Substitutions in a nanobody against a Cupriavidus YbjN domain-containing protein

The target is a YbjN domain-containing protein from Cupriavidus.

Target sequence: MNQYAEQFKDFLEKALADPELAAVAQPGQDFEADSFRCFALQTVYGTVLIDTSYGFVNSRFVSIVTFSWLRKLGEGDLQKAVVLTVYLNQHGAMTIDSDGSFQWAFGRDDAQDKELAWRVLGHLFMGIEAQLSRLTTSF

Starting nanobody, numbered sequentially along the chain: DVQLQASGGGSVQAGGSLRLSCVASQNISTFLLLGWYRQVPGSQRERVALILGGYIDYAGSVEGRFTISRDNAKNSIYLQMNNLKPEDSAVYYCRALNDDPYWGQGTQVTVSS

The two are predicted to dock like this:
């Protein structure tokens, strides 16, 4: 896990210690599975895996934090669906927009971090709900 | 800039019901969080009920008695409060979050024995 992804993980874990946020999401056990490193959130929708990589947004180097919802489809079958992507720059700022508008700083103020954690969870849960809607048969 | 207008508070005897309403000045269909908090003097605001990305969460003290709902066409959220108890007496605030957090003006709920 790179330095900026580690700072994001620390921000999120600290914010989730708040009892209000803990009611809907808690840090899971960190683990390394074969060829990648990730950590988990245990949410009211089940397990969400968070893994990190690198990329470029508008020719600038960024860390990419990918949230994948784990869903069991049947005996032994496990689906991993990406439900949120967050981009981090080197200044401790984040965005969910791939256009590079890094408008949300983290790790600087506890009250602001709590609101940002709600924003992250809100986007995450909307992403999971969109996956659930795609599974609903419509006639 | 979002304005939230809360209403529906009042006085009721224990065991009674009230319905709170909160009207937003903008479309709420894409809001990340909609909810109700309450506060008694000298205490922090406490969560009552939230809609977070489609998931509904209640504080344990109100589960089974209170129901949060939304009407996107009316830009409104509601809190149906049944079987009210004196300890439910508080100022109730609606809250919304899109890119920024917003709070409504409070509405007083008073439950007498």
């Amino acid at each position: 896990m790179n330095q900026y992804a580690e700072q994001f993980k620390d921000f999120l874990e600290k914010a989730l210690a708040d009892p209000e946020l803990a009611a809907v999401a808690q840090p899971g056990q960190d683990f390394e599975a074969d060829s990648f490193r990730c950590f988990a959130l245990q949410t009211v929708y089940g397990t969400v895996l968070i893994d990190t990589s690198y990329g470029f947004v508008n020719s600038r180097f960024v860390s990419i934090v990918t949230f994948s919802w784990l869903r069991k489809l049947g005996e032994g079958d496990l689906q991993k669906a990406v439900v949120l992507t967050v981009y981090l720059n080197q200044h401790g700022a984040m965005t969910i927009d791939s256009d590079g508008s890094f408008q949300w700083a983290f790790g600087r103020d506890d009250a602001q971090d709590k609101e940002l954690a709600w924003r992250v969870l809100g986007h995450l849960f909307m992403g999971i709900e969109a996956q659930l809607s795609r599974l609903t048969t419509s006639f | 800039d979002v304005q939230l207008q809360a209403s529906g508070g009042g006085s009721v005897q224990a065991g009674g019901s009230l319905r709170l309403s909160c009207v937003a000045s903008q479309n709420i269909s894409t809001f990340l969080l909609l909810g109700w908090y309450r506060q008694v003097p000298g205490s922090q605001r406490e969560r009552v009920a939230l809609i977070l990305g489609g998931y509904i969460d209640y504080a344990g003290s109100v589960e089974g008695r209170f129901t949060i709902s939304r009407d996107n066409a009316k830009n409104s959220i509601y809190l149906q409060m049944n079987n009210l108890k004196p300890e439910d007496s508080a100022v109730y605030y609606c809250r919304a979050l899109n890119d920024d957090p917003y709070w409504g003006q409070g509405t007083q709920v008073t439950v007498s024995s």

All structures and binding changes here are computed predictions, not laboratory measurements.

The first mutant carries Y55S. In the binder's CDR2, Y55 rests against target V24, V44, Y45 and F125 and makes a backbone hydrogen bond to Y45. With this substitution, recognition of the target is predicted to deteriorate sharply. No reliable binding pose emerges, probably because serine is too small and polar to cover the hydrophobic patch under the ring.

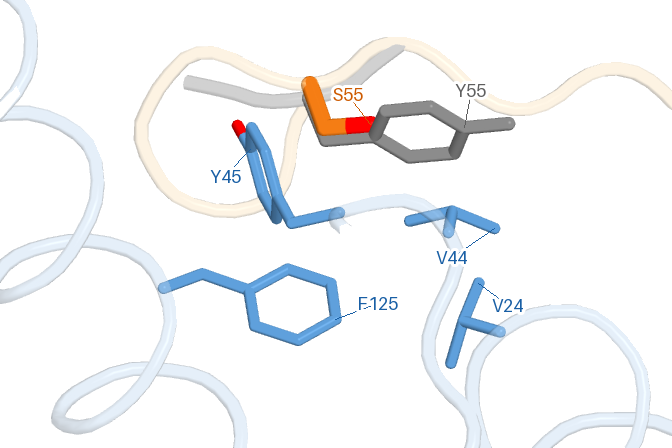
Y55S beside target V24, V44, Y45 and F125, with the old side chain gray, the new one orange and the target's residues blue. Throughout, dashed lines are the polar contacts of just the one model drawn; a bond that most other predictions lack is treated as absent in the text.

The next mutant combines L52S, Y55P and R95G. Binder L52 in CDR2 nestles among target V24, W118, L121, G122 and F125, Y55 covers the neighboring patch, and R95 in CDR3 forms a salt bridge with target E115. Predicted binding deteriorates greatly. The complex cannot be modelled with confidence, plausibly because hydrophobic packing and a charge pair are removed together.

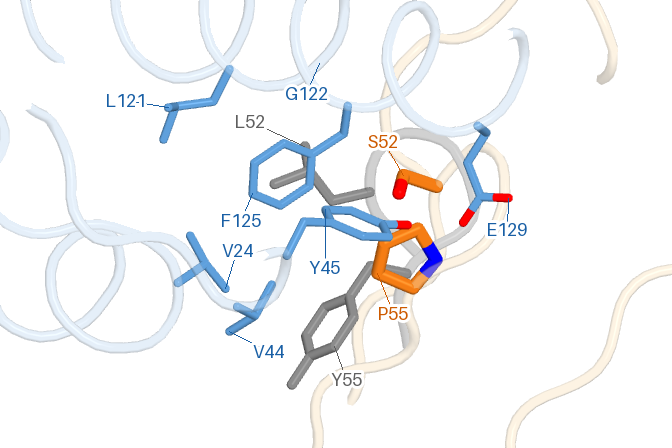
Y55P and L52S with target V24, V44, Y45, L121, G122 and F125.

T30V, R95S and L97F come next. T30 in CDR1 only grazes target M126, R95 pairs with target E115, and L97 in CDR3 lies against target W118 and R119. This mutant is predicted to be strongly affinity-lowering. Its placement is uncertain, and either the missing positive charge or crowding by phenylalanine could contribute.

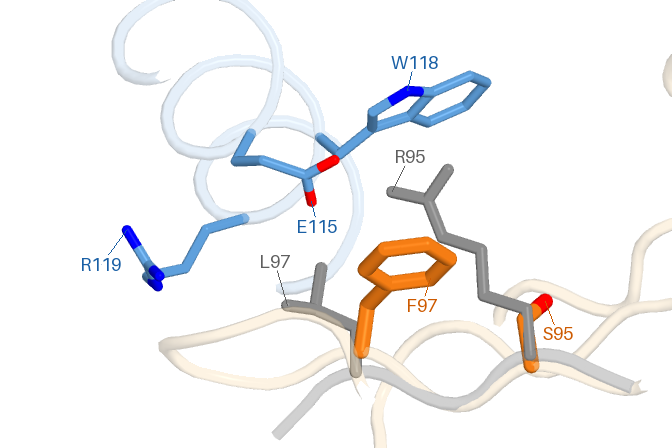
L97F and R95S with target E115, W118 and R119.

Another mutant pairs G54R with D99R. G54 in CDR2 lightly brushes target Y45 and E129, while D99 in CDR3 makes a backbone hydrogen bond to target R119. The pair makes for a much worse predicted binder, with no dependable pose. Arginine at 99 may be repelled by R119, though the bulk added at 54 could also matter.

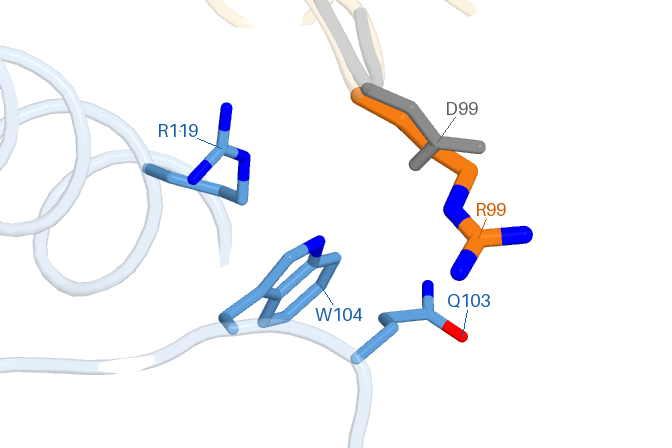
D99R with target Q103, W104 and R119.

L32Y changes a CDR1 leucine that sits against target R119, G122, H123 and M126. Here, predicted binding suffers, though less severely than in the preceding mutants. The pose is again unresolved. Leucine lies close to the target helix at G122, where a longer, rigid tyrosine may not fit.

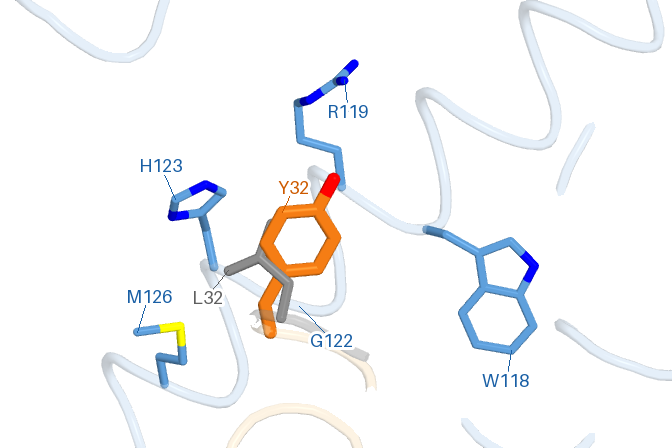
L32Y with target W118, R119, G122, H123 and M126.

L33N, G54R and D99W are tried together. L33 in CDR1 contacts target W118, G54 skims target Y45 and E129, and D99 bonds to target R119. Should all three be made, recognition is expected to deteriorate steeply. No trustworthy pose is found. Asparagine is a poor hydrophobic partner for tryptophan, and the other substitutions add considerable bulk, but their effects cannot be separated.

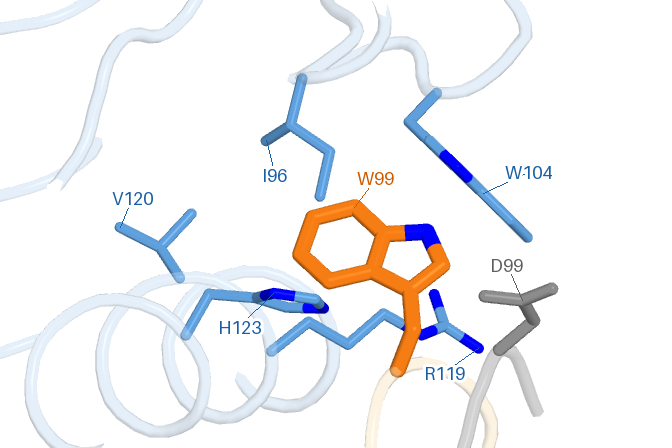
D99W with target I96, W104, R119, V120 and H123.

The following mutant has L52K, G54D and D57E, all in CDR2. L52 fills its hydrophobic site, G54 lies near target E129, and D57 leans on target V24. Modelled binding falls far below that of the parent sequence, and no convincing complex forms. Burying lysine among nonpolar residues is probably costly, as may be placing aspartate near E129.

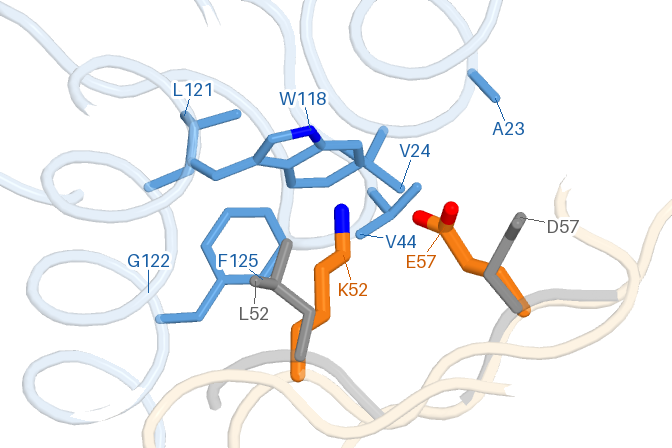
L52K and D57E with target A23, V24, V44, W118, L121, G122 and F125.

G53V adds a side chain to a CDR2 glycine that makes only glancing contact with target Y45, G122, F125, M126 and E129. The substitution is predicted to be affinity-enhancing, and this mutant becomes the parent sequence. Valine packs against G122, F125, M126 and E129, although binder L52 loses its contact with G122. The gain likely comes from filling space that glycine leaves empty.

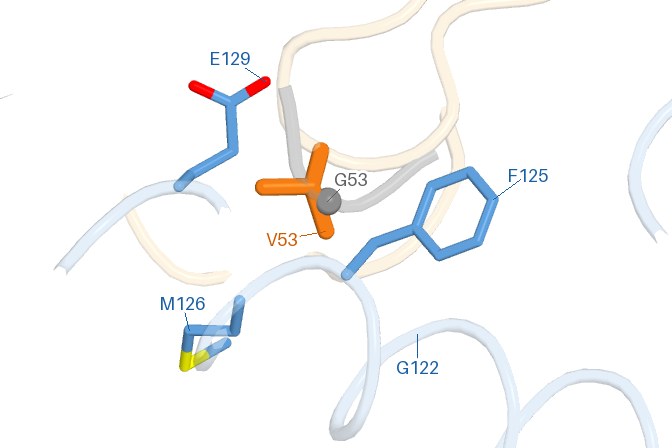
G53V with target G122, F125, M126 and E129.

L50F and V53A are then made together. L50 in CDR2 touches target W118, and V53 has the contacts just described. Against the target, the pair makes for a better predicted binder, and both are carried forward. F50 reaches target V24 as well as W118, while A53 keeps F125 and M126. Binder L52 regains G122, and binder G54 gains a backbone hydrogen bond to target E129. Alanine may let the loop settle closer, though the larger ring at 50 could share the credit.

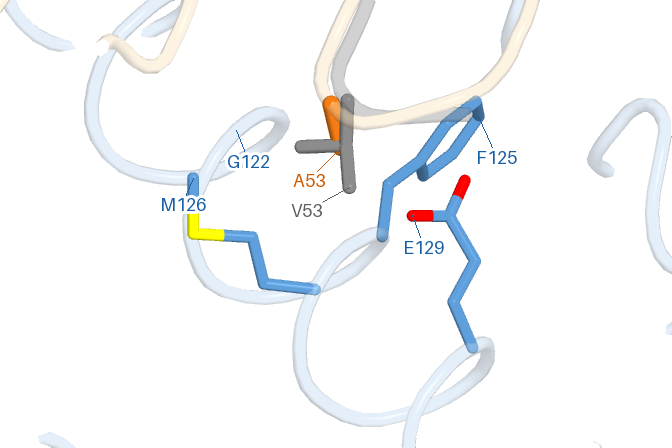
V53A with target G122, F125, M126 and E129.

The next mutant carries L52E, G54P and D99M. L52 occupies its hydrophobic site, and G54 and D99 make backbone hydrogen bonds to target E129 and R119, respectively. For this combination, predicted binding suffers badly. No credible pose remains. Glutamate would bury a charge, while proline restricts the loop and has no backbone NH to donate.

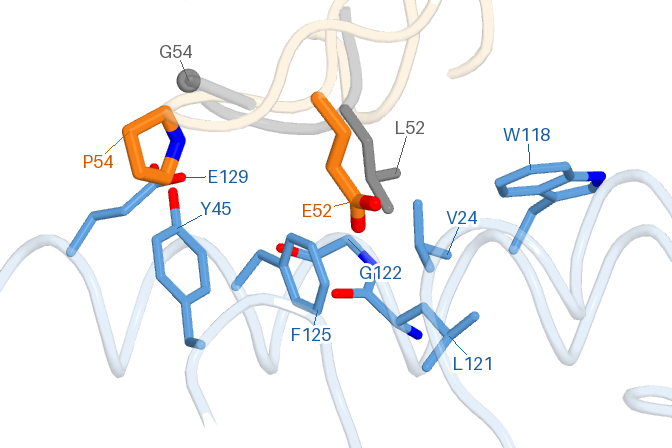
L52E and G54P with target V24, Y45, W118, L121, G122, F125 and E129.

F50L, Y55F and P101T follow. F50 contacts target V24 and W118, Y55 covers target V24, V44, Y45 and F125, and P101 in CDR3 rests on target E115. With these substitutions, recognition is expected to continue about unaltered, so the parent sequence stays. L50 touches only W118, F55 keeps V24, V44 and F125, and T101 hydrogen-bonds to E115. A salt bridge that binder R95 makes with target E20 in the parent is lost. The ring at 55 seems to matter more than its hydroxyl, although gains and losses may be cancelling.

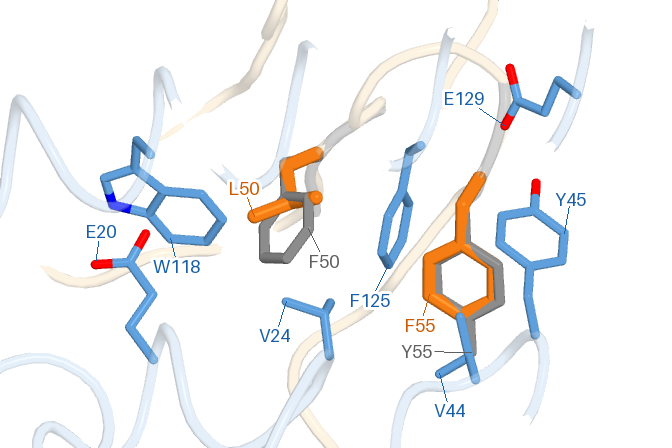
Y55F and F50L with target E20, V24, V44, Y45, W118 and F125.

T30N is paired with L52Y. T30 is in marginal contact with target M126, whereas L52 is surrounded by target V24, W118, L121, G122 and F125. Computed binding after these substitutions deteriorates markedly, leaving the pose undetermined. Tyrosine is probably too large for the leucine's site, though T30N is not tested alone.

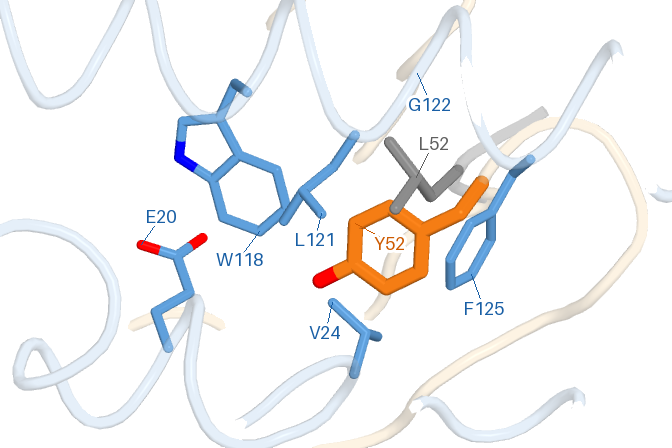
L52Y with target E20, V24, W118, L121, G122 and F125.

G54D and D99N replace the residues that make backbone hydrogen bonds to target E129 and R119. The mutant is predicted to lower affinity greatly, and it yields no reliable complex. Aspartate at 54 may be repelled by E129, while asparagine at 99 removes a negative charge near R119.

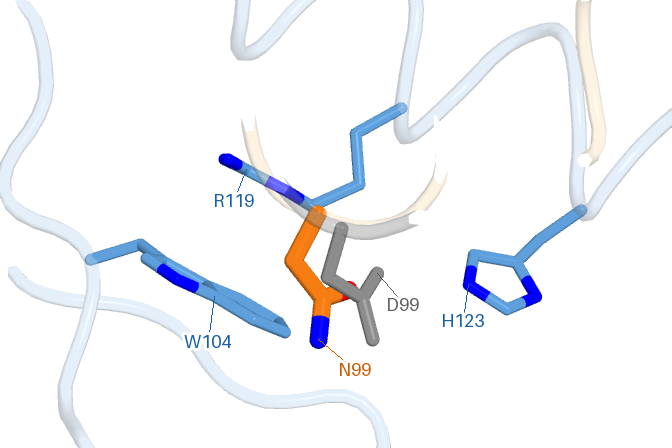
D99N with target W104, R119 and H123.

Another mutant combines T30S, F50L and G54S. T30 grazes target M126, F50 lies against target V24 and W118, and G54 bonds through its backbone to target E129. Together they make for a better predicted binder, which becomes the parent sequence. S54 keeps the backbone bond and adds a side-chain hydrogen bond to E129. S30 still only grazes M126, L50 gives up V24, and the bridge from binder R95 to target E20 is lost. The small, neutral hydroxyl at 54 is the likeliest source of the gain, but no mutant isolates it.

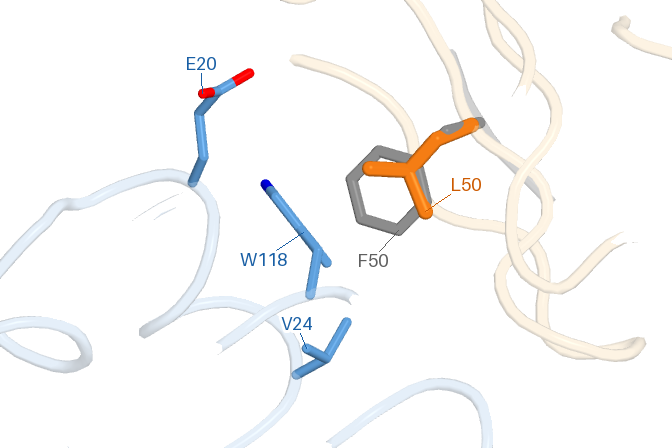
F50L with target E20, V24 and W118.

L50R, S54G and D99A are then tested. L50 touches target W118, S54 bonds to target E129, and D99 both contacts target W104 and bonds to target R119. In this case, predicted binding suffers heavily, with no well-defined pose. Earlier parents tolerate glycine at 54, so the charge added at 50 or removed at 99 seems the more likely cause.

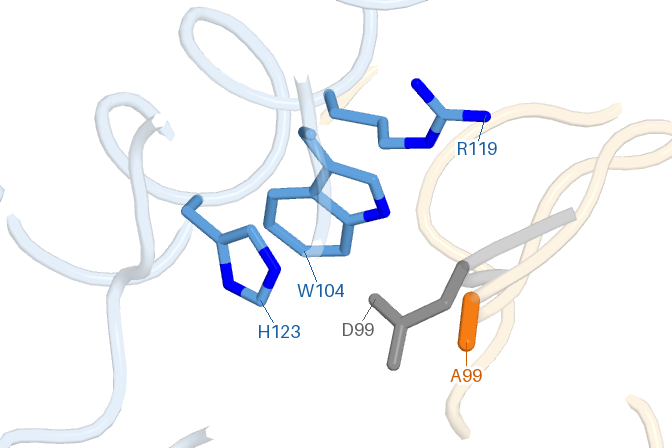
D99A with target W104, R119 and H123.

The best design overall differs from the start by T30S, G53A and G54S. It is predicted to bind far better than the starting nanobody, with a confidently modelled interface.

Final sequence: DVQLQASGGGSVQAGGSLRLSCVASQNISSFLLLGWYRQVPGSQRERVALILASYIDYAGSVEGRFTISRDNAKNSIYLQMNNLKPEDSAVYYCRALNDDPYWGQGTQVTVSS

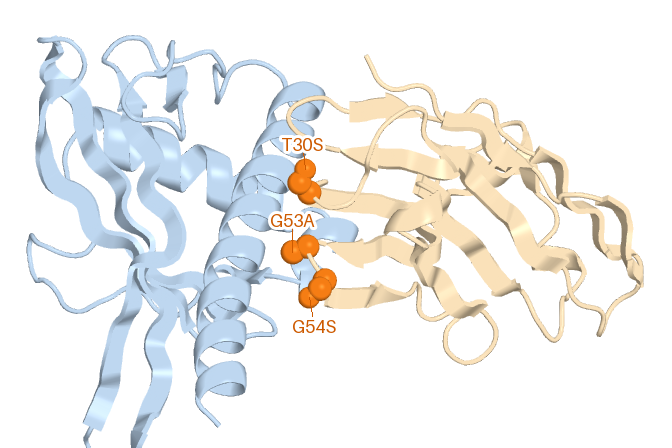
The whole final complex, with the target pale blue, the binder pale orange and the side chains that differ from the start as orange spheres.

Against this target, the predictions favor close hydrophobic packing on the helix bearing W118, G122, F125 and M126 and on the adjoining V24 and V44. Binder L32 and L52 appear best left as leucines, with L33 and L97 against target W118. Position 50 accepts leucine or phenylalanine, and position 55 favors an aromatic ring. Position 53 benefits from a small hydrophobic side chain, alanine or valine, against target F125 and M126.

Around this core, the favored design places binder S54 at target E129, R95 at E115, D99 at R119 and Y37 at E20. The predictions argue against serine at 55 and tyrosine at 32. They also caution against charged, polar or larger residues at 52, a charge or proline at 54, and replacing R95 or D99, although that evidence comes only from mutants with several substitutions.